Q: The target is a metalloregulator ArsR/SmtB family transcription factor from Bacillota: MELIQMLKALGDDTRLRIINILSHGDLCVCEIEVVLGISQSNASRHLNKLMNAKLVTYYKEAKYVYYKINEETINKHNFLKEIIEKELCNIDNLNNDYENLKKFKNDGMCCESIEKYKNNKTTQDKENSQ

The starting nanobody, numbered sequentially along its chain, is: QVQLVESGGGLVQAGGSLRLSCAASGSNFSIARMGWYRQAPGKQRELVAAISLLGALDYADSVKGRFTLSRDNAKNTVYLQMNSLKPEDTAVYYCNVEARRAYWGQGTQVTVSS

Modelled complex:
């Protein structure tokens, strides 16, 4: 049953954090990793669960996959609108995630800049291992 | 990229009305938030009204009950209906669009004479 799948998908701290930041704009998995401070495998696993519940969808642009709120699904279900619009903003750690997202965007960071940073850090970590 | 087309504004008598519009166009990305900020001379830019992706509205206290923000989803256009205008509403009004990045319009002058 589609409703049960949606409720099960929303019953997780990390998935609510992902839904919250995606409600403020489309992000690639690398951006979700940085803003939430979670691993790529963790983010991808939760994104898959959200996509299976049709709460999140994606598109490709250039070489990146961007994730977005599935507006069609949310618009069909008033309780989803209530959760995303009115309930999440009352939760302190989700508001902290939004503040981090705002700083991230204000710094001009993007999927490409994160990819370059990760590549540079990996090389430096190998060089500095002692 | 997001392209913004602002219209409206001008000079109006106190108690009058104006309607601002801002149309956003671009590729397949979501527009998470659209709205208006204003800046009077010597003051900081302040929120006037905004509407979220799912339709949640946020109004500055100073404009509640006088200004109405609406969104045409098919056109990605927001309209700010400004009624009962006061001289204190005089400012440059900026369209703001939050997508993958923040985008700002060039600004439109609203002048309310007493």
């Amino acid at each position: 049953m589609e409703l049960i799948q949606m409720l099960k998908a929303l019953g997780d701290d990390t998935r609510l954090r992902i839904i919250n930041i995606l409600s403020h704009g489309d992000l690639c998995v690398c951006e979700i990793e940085v803003v939430l401070g979670i691993s790529q495998s963790n983010a991808s696993r939760h994104l898959n669960k959200l996509m299976n519940a049709k709460l999140v969808t994606y598109y490709k642009e250039a070489k990146y996959v961007y994730y977005k709120i599935n507006e069609e699904t949310i618009n069909k279900h008033n309780f989803l609108k209530e959760i995303i619009e009115k309930e999440l903003c009352n939760i302190d750690n989700l508001n902290n995630d939004y503040e981090n997202l705002k700083k991230f965007k204000n710094d001009g960071m993007c999927c490409e800049s994160i990819e370059k940073y990760k590549n540079n850090k990996t090389t430096q970590d190998k060089e500095n291992s002692q | 990229q997001v392209q913004l087309v602002e219209s409206g504004g001008g000079l109006v008598q106190a108690g009058g009305s104006l309607r601002l519009s801002c149309a956003a166009s671009g590729s397949n990305f979501s527009i998470a938030r659209m709205g208006w900020y204003r800046q009077a001379p010597g003051k900081q830019r302040e929120l006037v009204a905004a509407i979220s992706l799912l339709g949640a509205l946020d109004y500055a206290d100073s404009v509640k009950g006088r200004f109405t923000l609406s969104r045409d989803n098919a056109k990605n256009t927001v309209y700010l209906q400004m009624n009962s205008l006061k001289p204190e509403d005089t400012a440059v009004y900026y369209c703001n669009v939050e997508a993958r990045r923040a985008y700002w319009g060039q600004g439109t002058q609203v002048t309310v004479s007493s």

A: Every effect described here rests on a structure prediction model's score for the interface, so structures and outcomes alike are computed, not measured.

Q: The first step changes the binder from L to D at position 53. What happens?

A: It is predicted to diminish binding greatly, so the starting design stays the parent. L53, in CDR2, rests against the target's E71, while the variant cannot be placed reliably. Putting one negative charge beside another is a plausible cause.

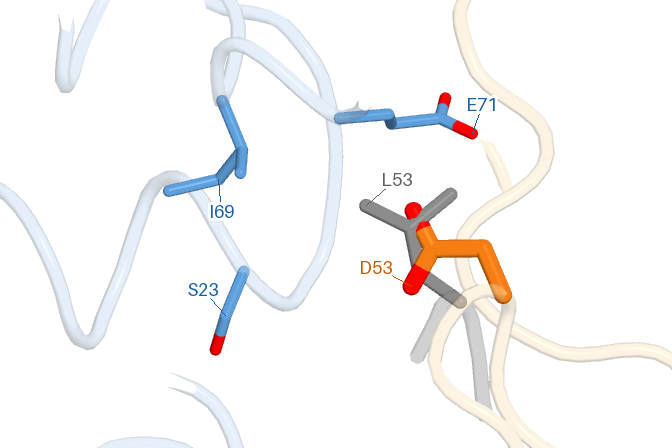
L to D at position 53, overlaid on the parent's pose, with the old side chain gray, the new one orange and target S23, I69 and E71 blue. Only one of the repeated predictions is pictured each time, with dashes for its possible hydrogen bonds; only those that persist from model to model count as bonds in the text.

Q: What about L to F at position 54 with A to D at position 102?

A: The modelled interface improves greatly, and this becomes the parent. In CDR2, L54 touches target I74, I84 and E85. F54 keeps those and adds I69, E71, N75 and K81, plus a backbone hydrogen bond to E85, while binder G55 loses one. Position 102, in CDR3, has no consistent contact before or after. The ring's wider coverage may explain the gain, but the changes are not separated.

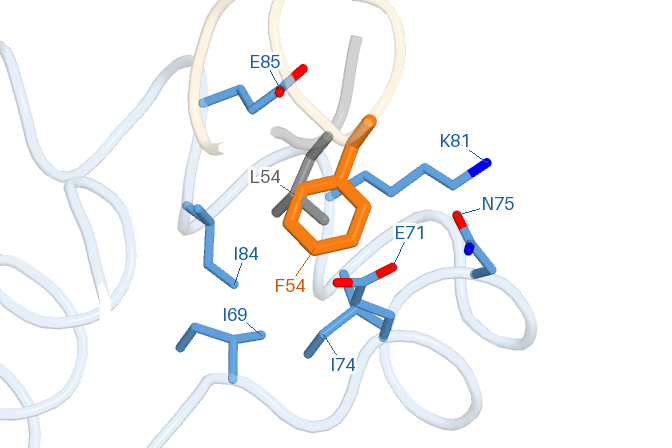
L to F at position 54, among target I69, E71, I74, N75, K81, I84 and E85.

Q: And A to L at position 99?

A: It is far inferior by the score and is dropped. A99, in CDR3, makes a backbone hydrogen bond to target K105, whereas the leucine variant has no dependable pose. Such a close approach probably leaves little room for a larger side chain.

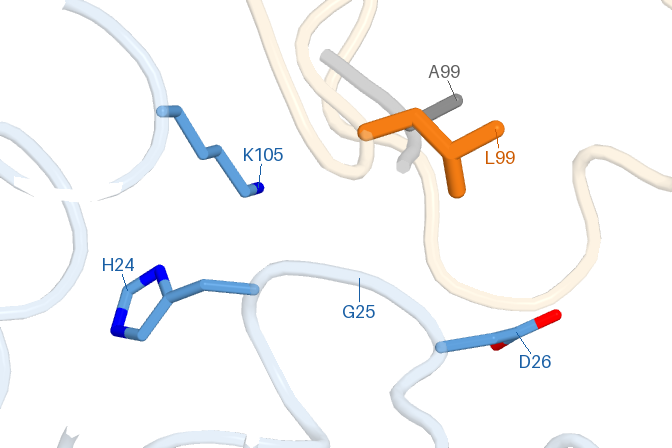
A to L at position 99, overlaid on the parent's pose near target H24, G25, D26 and K105.

Q: How does L to Y at position 53 fare with A to Y at position 56?

A: The pair is predicted to be strongly deleterious, so the parent stands. There, binder L53 meets target E71, and A56, also in CDR2, lies against target E85 with a backbone hydrogen bond. The variant's placement is uncertain, perhaps because the rings crowd this loop.

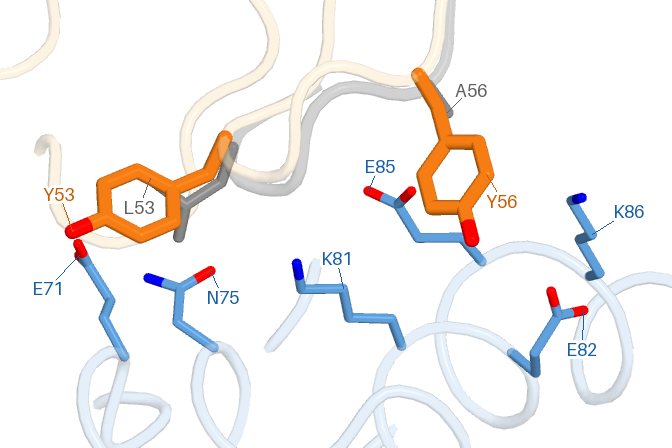
L to Y at position 53 and A to Y at position 56, overlaid on the parent's pose near target E71, E85 and K86.

Q: Suppose A to Y at position 56 comes with N to I at position 28?

A: That design is predicted to bind more weakly and is set aside. In CDR1, I28 still touches target Y59 but lacks N28's backbone hydrogen bond to K68. Binder Y56 lies against target E85 and K86 and hydrogen bonds to E82, yet loses the backbone bond to E85. The new contacts may not repay those losses.

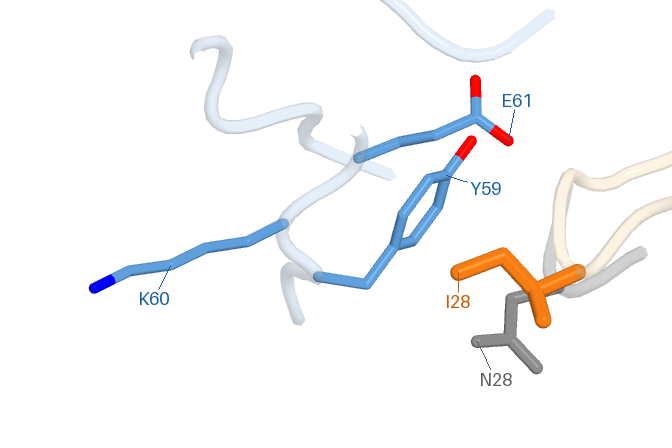
N to I at position 28, beside target Y59, K60 and E61.

Q: What of N to G at position 28 with F to V at position 29?

A: The modelled interface deteriorates sharply, and neither is kept. The parent's N28 engages target Y59 and K68, while F29 only grazes those and D26. No reliable pose emerges to explain the drop, though F29 might support the shape of CDR1.

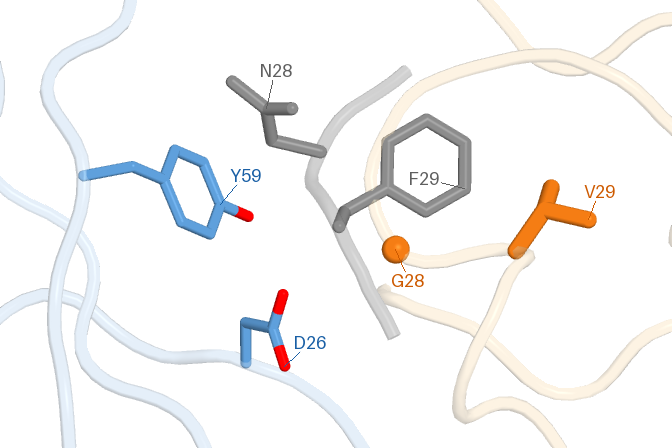
N to G at position 28 and F to V at position 29, overlaid on the parent's pose near target D26 and Y59.

Q: And L to V at position 53 with F to W at position 54?

A: This step is predicted to diminish binding greatly and is discarded. V53 hardly reaches target E71, and W54 loses target N75, K81 and the backbone bond to E85. The pose shifts, and binder N28 leaves target Y59. The shorter branch, the bigger ring or both may disturb the fit.

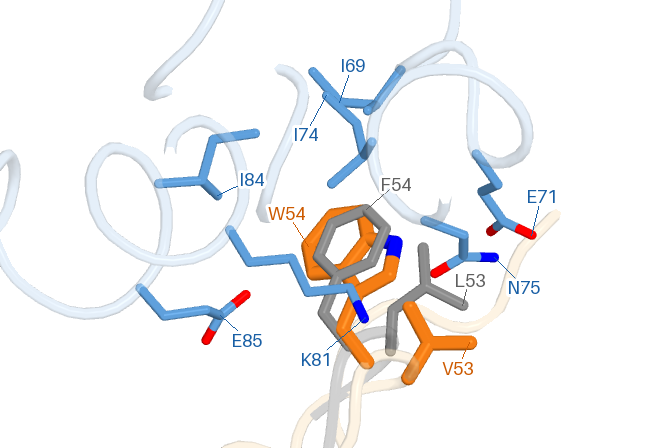
L to V at position 53 and F to W at position 54, near target I69, E71, I74 and E85.

Q: What does F to H at position 54 do with A to R at position 56?

A: The result is inferior by the score, so the parent stays. H54 hydrogen bonds to target E71 and E85 but gives up I69, N75, K81 and I84. R56 touches target E85 and C89. Both positions lose their backbone bonds to E85, and binder N28 leaves target Y59. The new polar contacts seem a poor substitute.

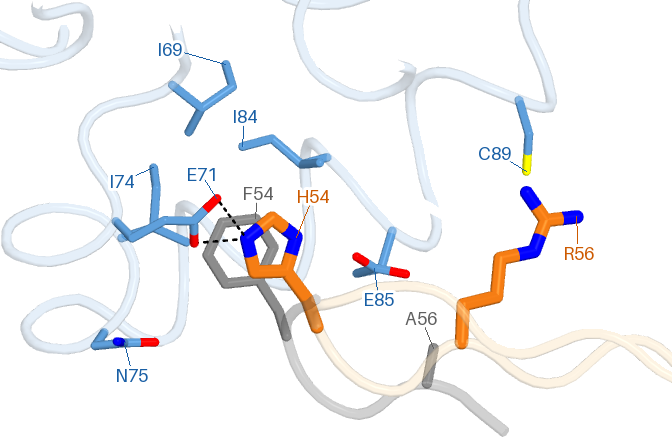
F to H at position 54 and A to R at position 56, near target E71, I74, E85 and C89.

Q: How about S to G at position 30 with F to W at position 54?

A: The variant is predicted to bind far more weakly and is dropped. It has no trustworthy pose. In the parent's CDR1, S30 hydrogen bonds to target D26 through both backbone and side chain. Glycine removes that hydroxyl, and tryptophan may be too large for F54's site around target I74.

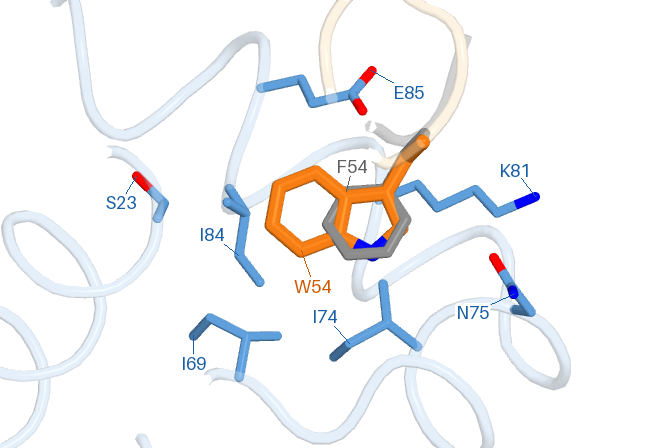
F to W at position 54, near target S23, I69, I74 and E85.

Q: And N to G at position 28 with S to T at position 30?

A: Together they are predicted to boost binding, and both enter the parent. T30 preserves both hydrogen bonds to target D26, while G28 now only brushes target Y59 and K68. These contacts do not explain the gain. A more suitable loop shape is one possibility.

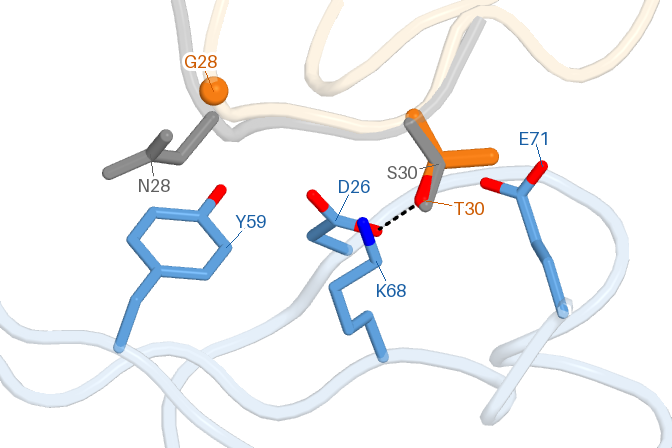
N to G at position 28 and S to T at position 30, near target D26, Y59, K68 and E71.

Q: What follows from G to S at position 55 with R to D at position 100?

A: The modelled interface deteriorates severely, leaving the parent in place. Binder G55 only grazes target E85, but R100, in CDR3, lies against target D26 and Y66 and forms a salt bridge with E61. The variant cannot be positioned with confidence, and those acidic residues would plausibly repel aspartate.

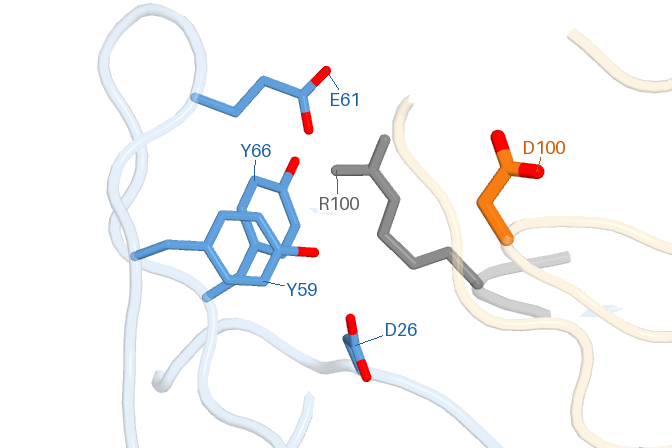
R to D at position 100, near target D26, Y59, E61 and Y66.

Q: What about G to D at position 28 with A to V at position 99?

A: It is far inferior by the score and is not kept. The parent's G28 skims target Y59 and K68, and A99 bonds to K105, but the variant's pose is unresolved. Valine may crowd position 99, as leucine seems to, though D28 could contribute.

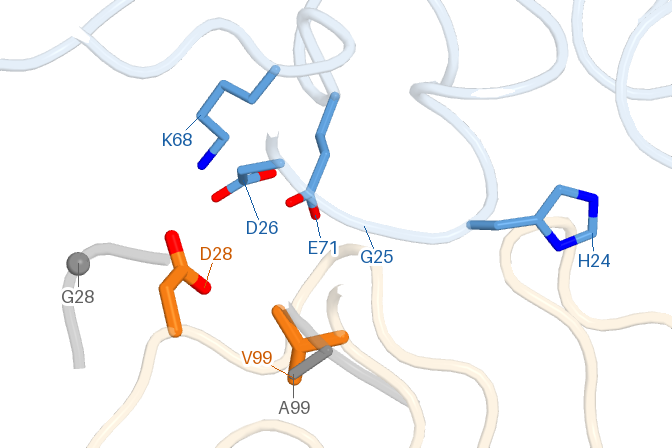
G to D at position 28 and A to V at position 99, overlaid on the parent's pose near target H24, D26 and K68.

Q: And G to F at position 55 with R to G at position 101?

A: This is predicted to be deleterious, so the parent remains. F55 finds no lasting contact, and neighbouring F54 loses its backbone bond to target E85. In CDR3, R101's contact with target G108 gives way to a faint touch on K105. Binder E98 gains a hydrogen bond to target H24, apparently too little to compensate.

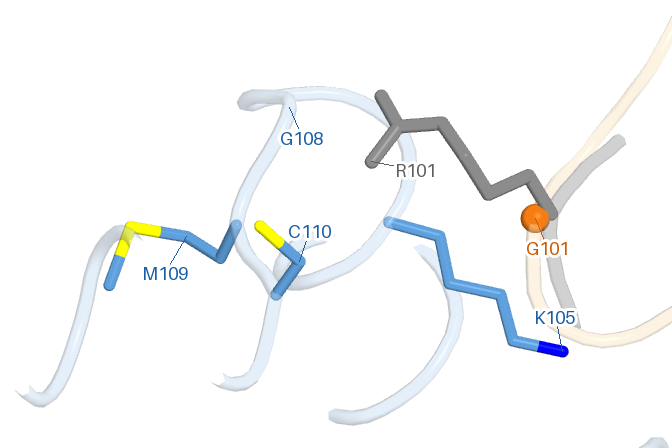
R to G at position 101, near target K105, G108, M109 and C110.

Q: How does T to Q at position 30 fare with R to F at position 100?

A: The pair is predicted to diminish binding greatly and is discarded. No dependable pose is found. Glutamine may be too long to copy T30's bonds to target D26, and phenylalanine cannot replace R100's salt bridge with target E61.

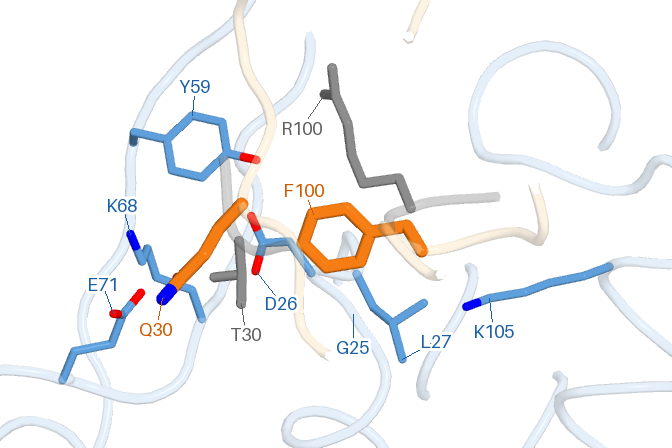
T to Q at position 30 and R to F at position 100, overlaid on the parent's pose near target D26, Y59 and K68.

Q: What does A to S at position 56 do?

A: It is predicted to be neutral, so alanine stays. S56 keeps the packing and backbone bond with target E85 and adds a side-chain hydrogen bond to it. Binder R101 also gains a salt bridge with target E31 and contact with C110. Extra polar contacts need not pay, perhaps because they replace bonds to water.

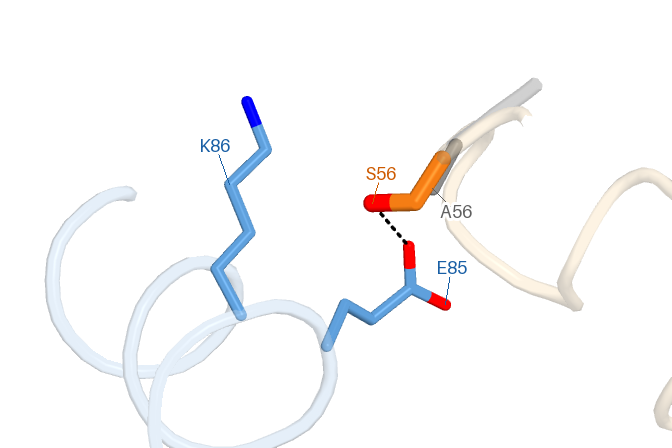
A to S at position 56, beside target E85 and K86.

Q: And G to M at position 28 with F to Q at position 54?

A: The design is predicted to bind much more weakly and is dropped. Its placement is uncertain. The parent's G28 makes only glancing contact, whereas F54 spans target I69, E71, I74, N75, K81 and E85. Flexible, polar glutamine probably covers that surface poorly, though M28 may share the blame.

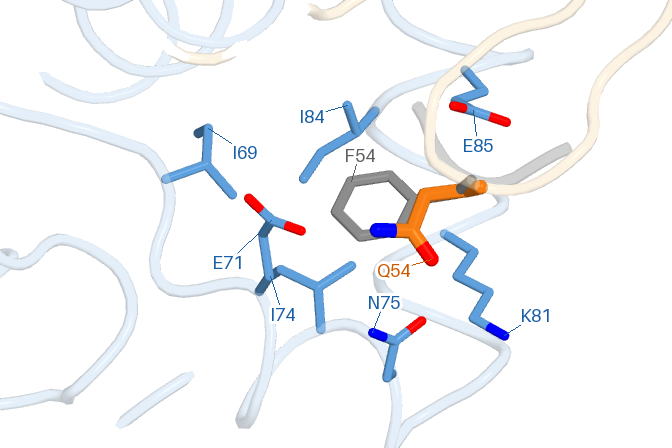
F to Q at position 54, overlaid on the parent's pose near target I69, I74, K81 and E85.

Q: What of G to Y at position 55 with A to V at position 99?

A: The step is predicted to be strongly deleterious, and the parent is unchanged. Binder G55 sits at the edge of target E85, and A99 bonds to target K105. The variant lacks a reliable pose, which would fit crowding at either site.

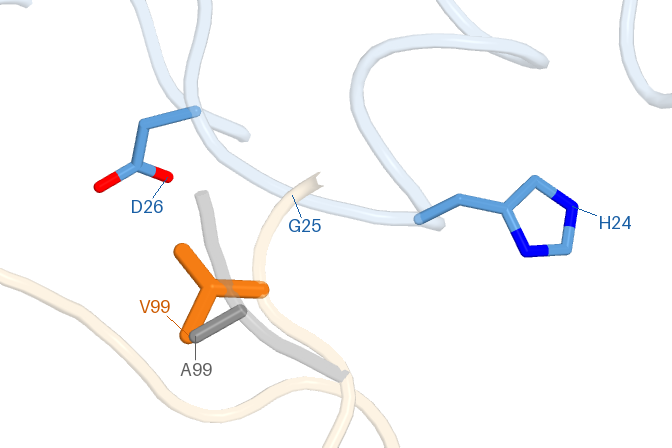
A to V at position 99, overlaid on the parent's pose near target H24, G25 and D26.

Q: And S to G at position 52?

A: It is superior by the score and becomes the parent. S52, in CDR2, hydrogen bonds to target E85, which G52 scarcely touches. However, binder A56 now reaches target K86, and binder E98 rests against target H24 and hydrogen bonds to it. Removing the side chain may let the loops settle more closely.

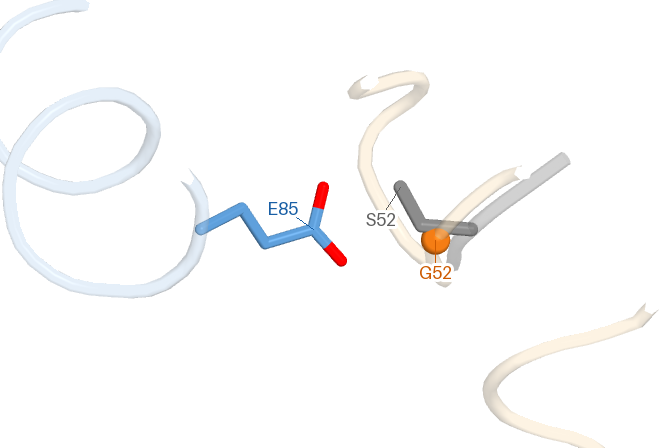
S to G at position 52, beside target E85.

Q: Which design is best overall?

A: This latest parent, which is far superior to the start by the score and has a confidently predicted interface. It carries G28, T30, G52, F54 and D102: QVQLVESGGGLVQAGGSLRLSCAASGSGFTIARMGWYRQAPGKQRELVAAIGLFGALDYADSVKGRFTLSRDNAKNTVYLQMNSLKPEDTAVYYCNVEARRDYWGQGTQVTVSS

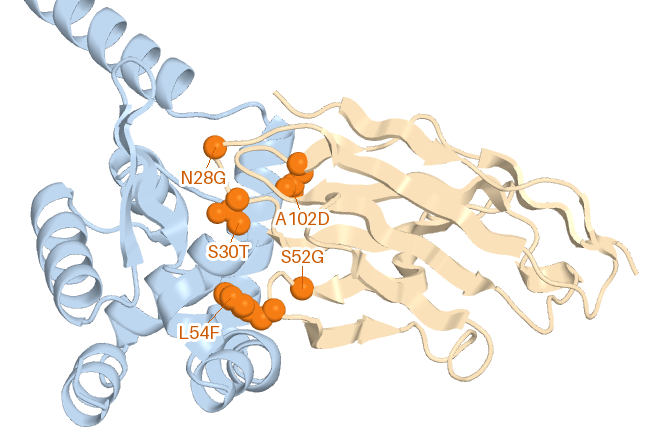
The final complex, with the target pale blue, the binder pale orange and side chains that differ from the start as orange spheres.

Q: What does this target want from a binder?

A: In CDR2, the predictions favor leucine at position 53 against target E71, and phenylalanine at 54 on the patch around target I69 and I74. They favor small residues nearby, with glycine at 52 and 55 and alanine or serine at 56. In the final design, binder positions 53 to 56 all make backbone hydrogen bonds to target E85.

In CDR1, they favor a short hydroxyl side chain at 30 for target D26, with threonine there and glycine at 28 the preferred pair. In CDR3, they favor alanine at 99, bonded to target K105, and arginine at 100, paired with target E61. The final model also has binder E98 on target H24 and Y98, R101 on target G108 and M109, and D102 in a salt bridge with target K105, though no step isolates their worth.

The predictions argue most directly against aspartate at 53 and leucine at 99. Paired changes also caution against replacing F29, F54 or R100, removing the hydroxyl at 30, and adding bulk at 55 or 56.